# Editing a minibinder against a mycobacterial thioesterase

This site on a thioesterase from Mycobacteriaceae asks a binder to handle several kinds of chemistry at once. An exposed strand edge offers backbone hydrogen bonds, its side chains mix charged and hydrophobic groups, and a neighboring helix presents a partly nonpolar face. The binder, 63 residues long, has to cover the greasy surface without burying polar groups that lack a partner.

Target sequence: MPWAAYRFVRDVVPSAEEGHLHNLKIAAVLFDARNAYVTEEVGIGWEPLRASGRGLIMRRLEIDFENEVPAGVALKVGVRAAARSRKAMIFDEAIWQVDPPVAVAVARSVHLVVHVGAPGAIELPEDVVERFEAYEGRRLTGPG

Starting binder: MKSRMIIELSEEQLRDAFNNGKSIKPIRYIDEDGEELEAELVMRDDNILSVFDPDTGEYIELN

The two are predicted to dock like this:
């Protein structure tokens, strides 16, 4: 199954007013899944992060829409920390229809850490990176 | 037909969202028909960016 490459996978059955799933709705599925990945499984709480003056903020999201999906169809969504640079976390994300098991969307997002006292993004705090590494069971390296 | 959406924020938008907790708008994306559309990103209370659906007037939720 294509989602076997992901440790974090969730089942979702999104509703729609029309007979098919709108691209914005697909994007929202990714947002919700990424939040659950970070807060529920990786265990980075937004309140402790903000209390230290930090935020993990999406800089960029690219979504390739592979196949249209009828509303009410069972999907799987996967999220994983794939890579890092000095300042950026890179996430791989995907949505599949369960039956047949085909890609609905394939995405990559770039997140930065900002700090209340800094004019721009800061170097990734190693305590944050280590939480993702612990969950994924590997060290994160550059995109290439 | 395959299509692509790209959402990208400037450093100003990132700083503003973090410091003020306000929505980040407008954003632009290319829909499945190749049309450029506008939507609203919103910083929710827990640092989650959400997409506002202008057609329904609601934030897009799974629940």
């Amino acid at each position: 199954m294509p989602w076997a490459a992901y440790r974090f996978v969730r089942d979702v059955v999104p509703s729609a007013e029309e007979g098919h799933l709108h691209n914005l709705k697909i994007a929202a599925v990714l947002f919700d899944a990424r939040n659950a990945y970070v807060t529920e499984e990786v265990g980075i709480g937004w309140e402790p992060l903000r209390a230290s003056g930090r935020g993990l903020i999406m800089r960029r999201l690219e979504i390739d829409f592979e196949n249209e999906v009828p509303a009410g169809v069972a999907l799987k969504v996967g999220v994983r920390a794939a890579a890092r640079s000095r300042k950026a976390m890179i996430f791989d994300e995907a949505i599949w229809q369960v039956d047949p098991p085909v890609a609905v969307a394939v995405a990559r997002s770039v997140h930065l850490v900002v700090h209340v006292g800094a004019p721009g993004a800061i170097e990734l705090p190693e305590d944050v990176v280590e939480r993702f590494e612990a969950y994924e069971g590997r060290r994160l390296t550059g995109p290439g | 037909m395959k299509s692509r959406m790209i959402i990208e924020l400037s450093e100003e938008q990132l700083r503003d969202a973090f410091n003020n907790g306000k929505s980040i708008k407008p954003i632009r994306y290319i829909d499945e028909d190749g049309e450029e559309l506008e939507a609203e990103l919103v910083m929710r209370d827990d640092n989650i960016l959400s997409v506002f659906d202008p057609d329904t007037g609601e934030y897009i939720e799974l629940n």

Nothing here is measured: all structures and all effects on binding are a model's predictions. Each trial edits the best design so far, called the baseline, and is compared with it.

## Trial 1: Arg4His

Arg4, on the binder's first strand, forms a salt bridge with target Asp64. Replacing it with histidine is predicted to be harmless but brings no gain, so the baseline stays. His4 hydrogen-bonds to the target's Glu62, Asp64 and Ile63 backbone, which may make up for the lost ion pair.

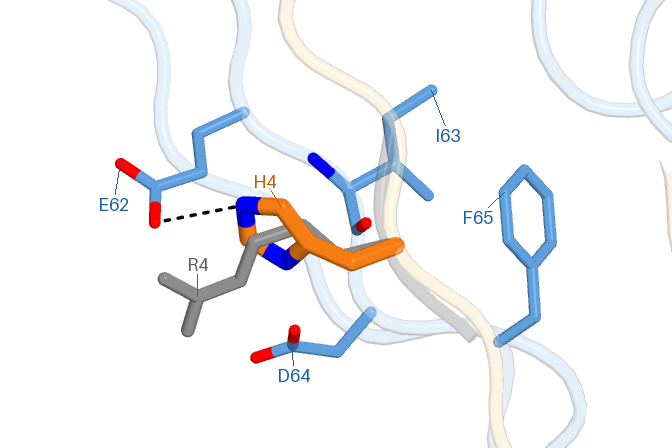
Arg4His, with the old side chain in gray, the new one in orange, and target Glu62, Ile63, Asp64 and Phe65 in blue. These views use one predicted model apiece and draw its polar contacts as dashes; the text goes by what most predictions agree on, which may be fewer bonds.

## Trial 2: Leu9Ile and Glu11Val

Binder Leu9, on the first strand, hydrogen-bonds through its backbone to target Arg59, which Glu11 on the binder's first helix only grazes. The pair scores below the baseline and is dropped. The model cannot place this variant reliably. Branching near the backbone might disturb the strand pairing or the helix, but neither edit can be singled out.

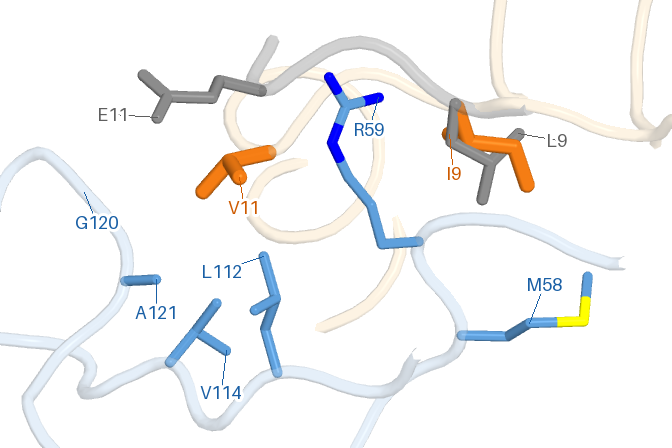
Leu9Ile and Glu11Val, shown with target Met58, Arg59, Leu112 and Gly120.

## Trial 3: Ile48Leu

On the binder's fourth strand, Ile48 rests against target Asn35. The predicted effect of leucine is neutral, and the edit is not kept. Leu48 touches the same residue, as seems reasonable for an isomer of similar size and polarity.

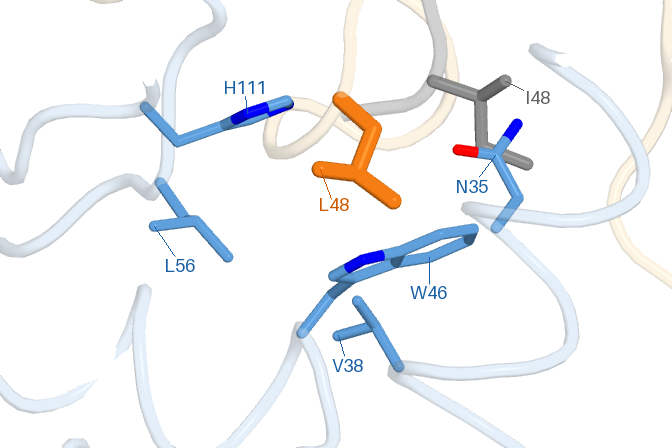
Ile48Leu, shown with target Asn35, Val38 and Trp46.

## Trial 4: Phe18Arg and Glu32Gln

Phe18, on the binder's first helix, nestles among target Arg50, Arg54, Gly55, Ile57, Val114 and Val116, and its backbone hydrogen-bonds to that Arg50. Binder Glu32 lies in a loop near the like charge of target Glu68. Together the edits are computed to be unfavorable and are discarded.

No dependable bound arrangement emerges. Arginine would bring a positive charge into a partly hydrophobic pocket already bordered by arginines. That could outweigh any relief of repulsion at binder position 32, although the two effects are not separated.

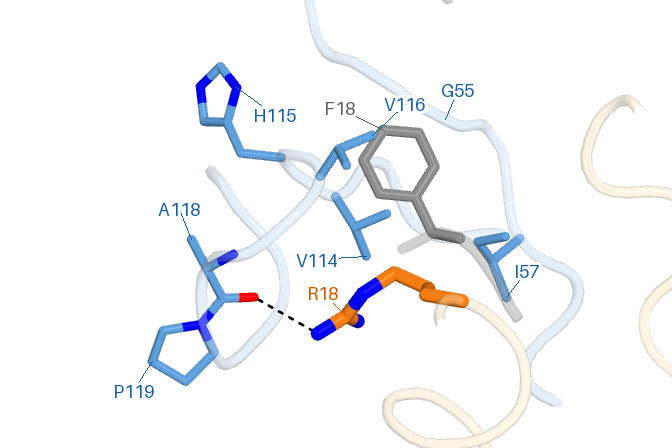
Phe18Arg, shown with target Gly55, Ile57, Val114 and Val116.

## Trial 5: Met43Ile

Met43, on the binder's third strand, just brushes target Ile57. The isoleucine variant scores about level with the baseline, which is retained. Ile43 has no lasting target contact. Binder Ala39 also loses touch with target Leu24, and binder Leu41 and Val51 with target Phe31, so this design apparently tolerates some loosening against the helix.

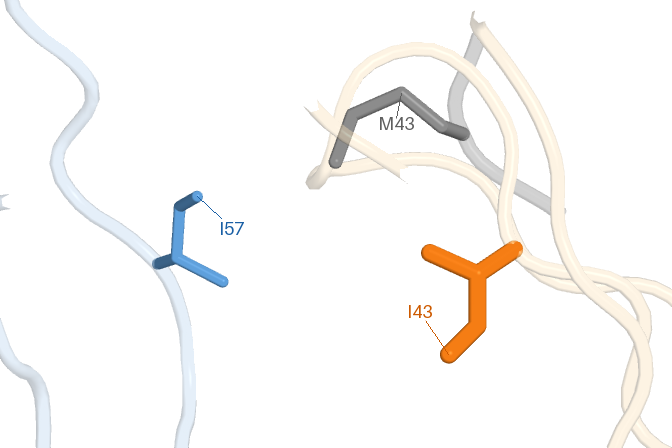
Met43Ile, shown with target Ile57.

## Trial 6: Arg15Gly and Phe18Leu

Both positions are on the binder's first helix: Arg15 hydrogen-bonds to the backbone of target Pro119, and Phe18 fills the pocket by target Ile57 and Val114. The combination is predicted to be harmful and is set aside. Its placement on the target is uncertain. Leucine may underfill the pocket, while glycine removes a hydrogen-bonding side chain and tends to destabilize helices; either could account for the result.

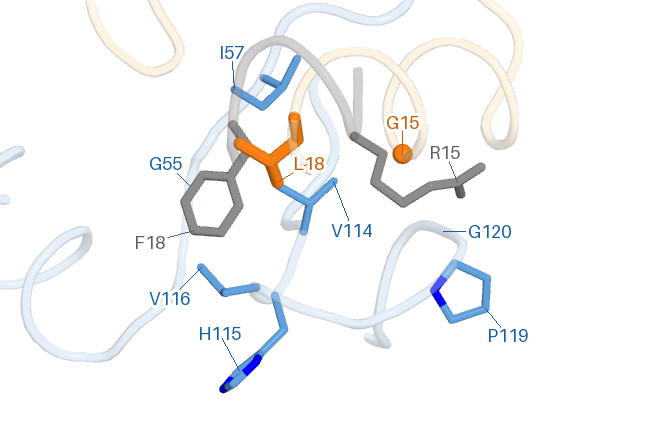
Arg15Gly and Phe18Leu, shown with target Ile57, Val114, Val116 and Pro119.

## Trial 7: Glu11Gln and Ile60Tyr

Binder Glu11 makes glancing contact with target Arg59, and Ile60, on the binder's fifth strand, lies against target Leu24, Lys25 and Ala28. The predicted effect is negative, leaving the baseline unchanged. The modelled complex is too uncertain to show new contacts. Tyrosine may be too bulky against the helix, or the acid at binder position 11 may be missed.

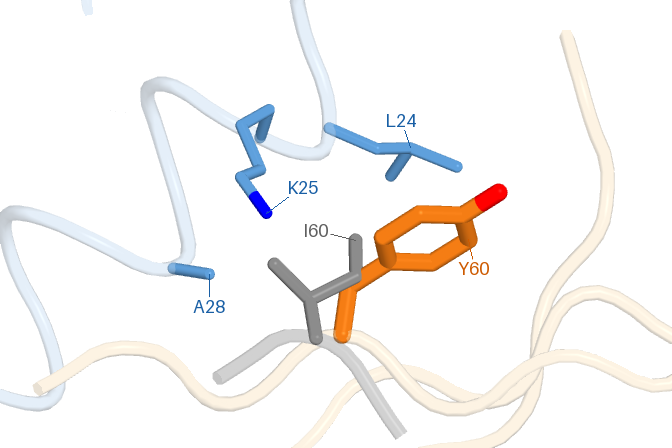
Ile60Tyr, with the variant overlaid on the earlier design's pose beside target Leu24, Lys25 and Ala28.

## Trial 8: Ile6Glu and Ile7Gln

On the binder's first strand, Ile6 touches target Glu62. Binder Ile7 contacts target Met58 and Leu61 and pairs with the latter's backbone. These edits are computed to be unfavorable and go no further. The model settles on no clear binding mode. Plausibly, the new glutamate repels target Glu62, and glutamine is a poor partner for two hydrophobic side chains.

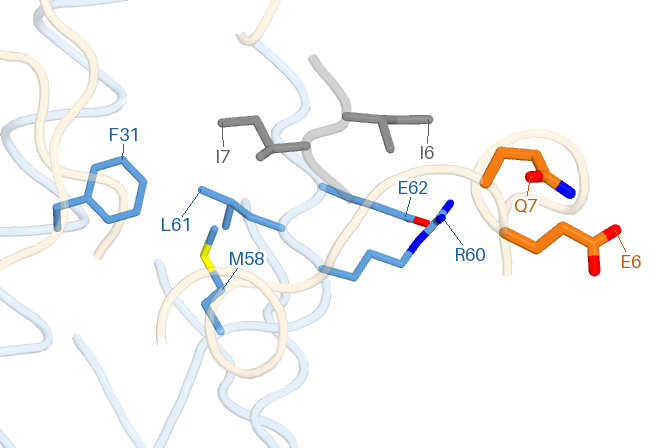
Ile6Glu and Ile7Gln, overlaid on the earlier design's pose beside target Met58, Arg60, Leu61 and Glu62.

## Trial 9: Leu14Met and Asn47Ala

Leu14, on the binder's first helix, sits against target Ile57 and Arg59. Asn47, on its fourth strand, touches target Trp46 and hydrogen-bonds to target Arg50. The pair scores above the baseline, and both edits are carried forward.

Met14 keeps leucine's partners and also reaches target Leu112, whereas Ala47 only skims target Asn35. Binder Ile7 and Ile48 gain contact with target Phe31, while binder Leu49, Ile60 and Glu61 give up some contacts. Methionine's longer, flexible chain may fit this surface better, though the alanine could also contribute.

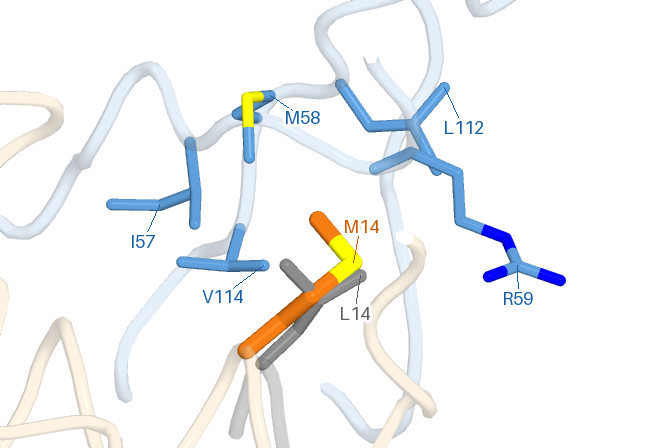
Leu14Met, shown with target Ile57, Arg59 and Leu112.

## Trial 10: Glu11Asp

In the new baseline, binder Glu11 lightly touches target Gly120. Shortening it to aspartate is computed to make little difference, so glutamate stays. Asp11 forms a salt bridge with target Arg59, but an exposed ion pair competes with water and may yield little net gain.

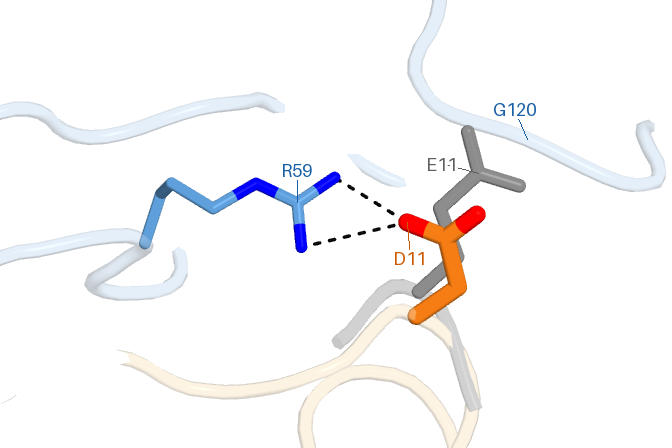
Glu11Asp, shown with target Arg59 and Gly120.

## Trial 11: Ile48Tyr

Binder Ile48 now leans on target Phe31. Tyrosine here is predicted to be harmless, with no advantage, and is not adopted. Tyr48 finds no stable partner, while small shifts elsewhere include a hydrogen bond from the backbone of binder Asp45 to target Trp46. Packing from position 48 appears dispensable.

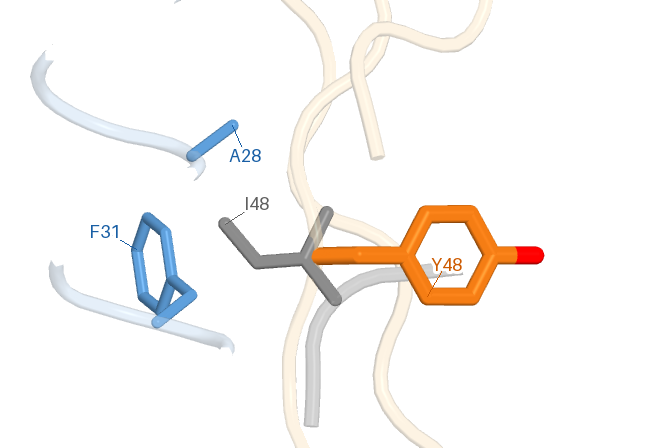
Ile48Tyr, shown with target Ala28 and Phe31.

## Trial 12: Ala39Tyr

Ala39, on the binder's third strand, touches target Leu24. The edit to tyrosine is predicted to be helpful and joins the baseline. Tyr39 hydrogen-bonds to target His20; in addition, binder Ser3 now meets target Phe65, and binder Leu62 meets target Leu24. The likely advantage is reach, since the ring carries a hydroxyl to a polar partner that alanine cannot engage.

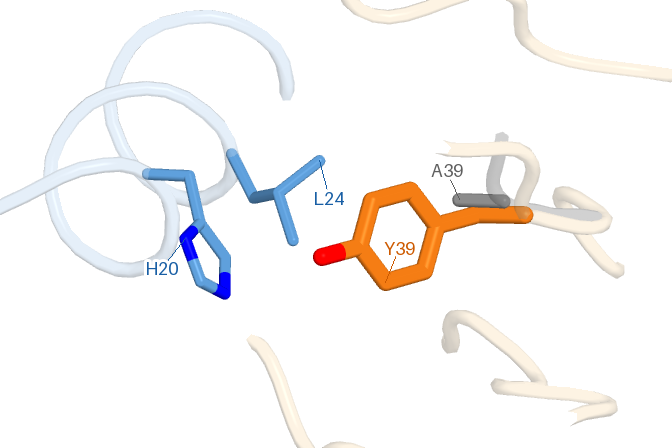
Ala39Tyr, shown with target His20 and Leu24.

## Trial 13: Met5Ile and Met43Leu

Met5, on the binder's first strand, pairs with the backbone of target Ile63 and contacts target Leu24, Ala27, Ile63 and Phe65. Binder Met43 by now touches target Phe31. The predicted effect is positive, and both edits enter the baseline.

Ile5 retains the backbone bond and the packing with target Ile63 and Phe65, while Leu43 has no persistent contact. Binder Lys25 picks up target Phe31, and binder Leu49 picks up target Ala28. Isoleucine's preference for strands may firm up the pairing, but the gain cannot be assigned to one edit.

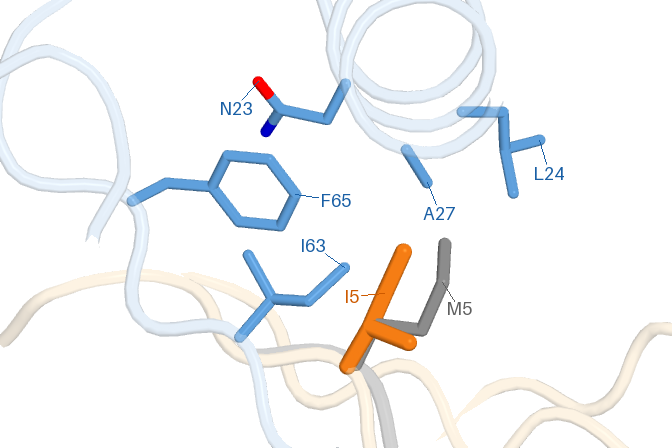
Met5Ile, shown with target Leu24, Ala27, Ile63 and Phe65.

## Trial 14: Leu49Val

From the binder's fourth strand, Leu49 presses against target Ala28 and Phe31. Valine scores below the baseline, so leucine remains. Val49 makes no sustained contact, and binder Lys25 also loses target Phe31. Valine is probably too short to reach the helix, and new contacts from binder Leu43 and Ile48 do not seem to compensate.

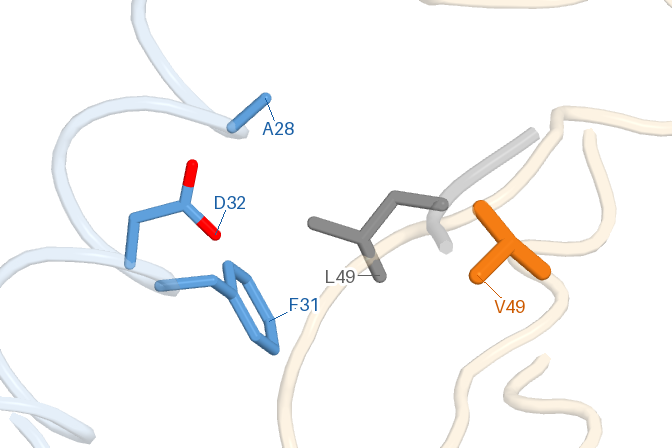
Leu49Val, shown with target Ala28, Phe31 and Asp32.

## Trial 15: Glu11Lys and Leu62Ser

Binder Glu11 grazes target Pro119 and Gly120. Leu62, in the binder's C-terminal loop, covers target Leu24, Lys25 and Ala28. The two edits are predicted to be harmful and are not kept.

Lys11 has no steady partner. Ser62 still touches target Ala28 and hydrogen-bonds to target Asp32, but gives up leucine's other contacts. The cost may come from that lost hydrophobic cover, from a positive charge near target Arg59, or from both.

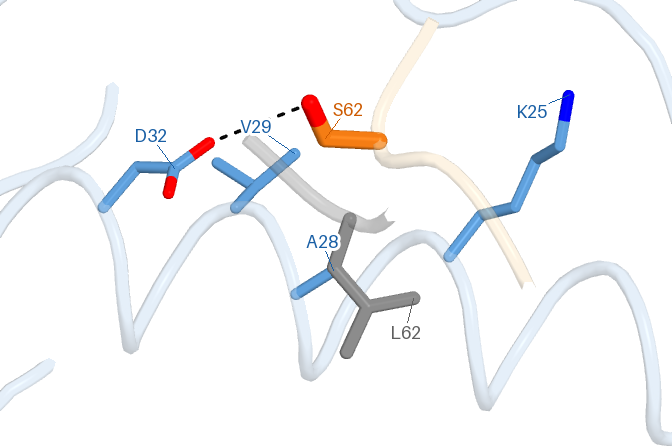
Leu62Ser, with the old binder overlaid on the new pose beside target Lys25, Ala28, Val29 and Asp32.

## Trial 16: Glu8Phe and Leu41Ile

Glu8, on the binder's first strand, lies along target Arg59 and Arg60 and forms salt bridges with them. Leu41, on its third strand, contacts target Phe31. This variant is computed to be unfavorable, and the baseline holds.

Phe8 still lies against the arginines but cannot balance their charge. Ile41 no longer holds contact with the target, and binder Lys25 and Leu49 lose packing too. Both the missing salt bridges and the looser hydrophobic fit are plausible causes.

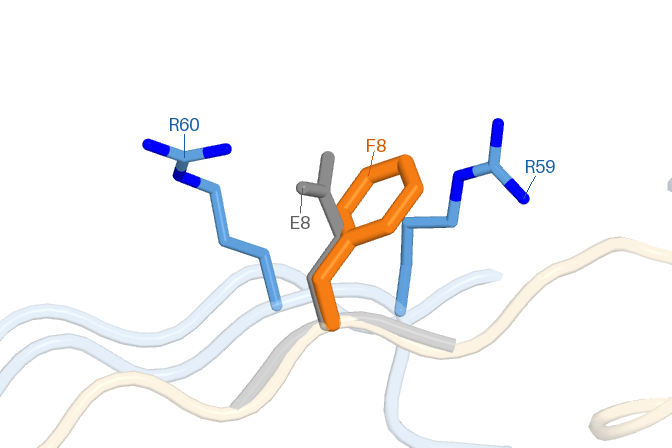
Glu8Phe, shown with target Arg59 and Arg60.

## Trial 17: Met14Phe and Leu41Val

Binder Met14 contacts target Ile57, Arg59 and Leu112, while binder Leu41 meets target Phe31. The pair scores far below the baseline and is rejected.

Phe14 keeps target Ile57 and Leu112 but trades target Arg59 for Val114. Val41 loses target Phe31, as does binder Lys25. A rigid ring may fit less well than methionine, and valine may be too short for its site. How the large drop divides between them is unresolved.

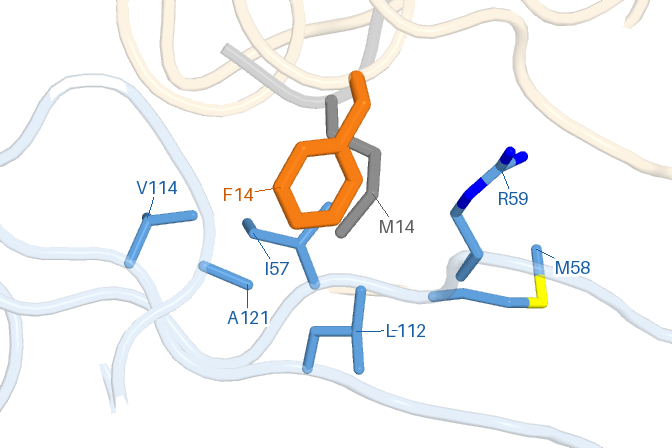
Met14Phe, shown with target Ile57, Arg59, Leu112 and Val114.

## Trial 18: Ile48Lys

In the current baseline, binder Ile48 has no consistent contact with the target. Lysine is computed to be favorable and is carried forward. Lys48 has no such contact either, so the interface does not explain the gain. A charged side chain may simply suit an exposed position better than isoleucine, leucine or tyrosine.

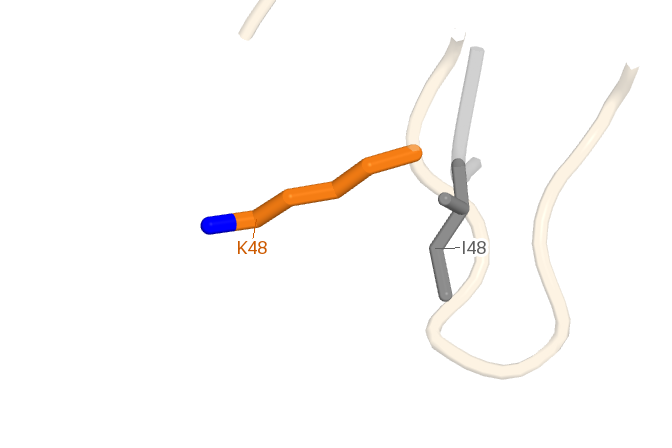
Ile48Lys, with no target residue near enough to be drawn.

## The resulting design

The overall best design is that of trial 18, combining Met5Ile, Leu14Met, Ala39Tyr, Met43Leu, Asn47Ala and Ile48Lys. It scores far above the starting binder, and its interface is predicted with confidence.

Final binder: MKSRIIIELSEEQMRDAFNNGKSIKPIRYIDEDGEELEYELVLRDDAKLSVFDPDTGEYIELN

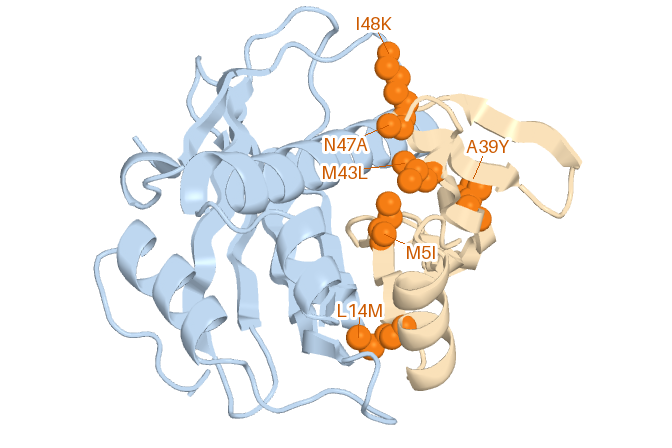
The whole final complex, with the target in pale blue, the binder in pale orange, and side chains that differ from the start as orange spheres.

## What this target wants from a binder

The predictions favor a binder strand that pairs with the target's exposed edge, with binder positions 3, 5, 7 and 9 bonding to the backbones of target Phe65, Ile63, Leu61 and Arg59. In the best design, binder Ile5 and Ile7 supply hydrophobic packing. Charges are complementary along the strand: binder Lys2 and Arg4 face the target's acids, and binder Glu8 faces target Arg59 and Arg60.

On the binder's first helix, the favored arrangement has phenylalanine at 18, in the pocket by target Ile57, Val114 and Val116, and flexible methionine at 14, reaching target Leu112. Either acid is tolerated at binder position 11. Against the target helix, the predictions favor leucines at binder positions 41, 49 and 62, and a tyrosine at 39 that reaches target His20. Binder position 48 needs no target contact and does best with lysine. Of these preferences, Tyr39, Lys48 and Leu49 have the firmest support, because single edits isolate them.

The predictions argue against shortening binder Leu49. With less certainty, since the edits come in pairs, they also argue against replacing Phe18, making Ile6 and Ile7 or Leu62 polar, removing the acid at 8 or 11, placing β-branched residues at 9 or 41, and adding aromatic bulk at 14 or 60 of the binder. An extra hydrogen bond or salt bridge does not by itself ensure better predicted binding.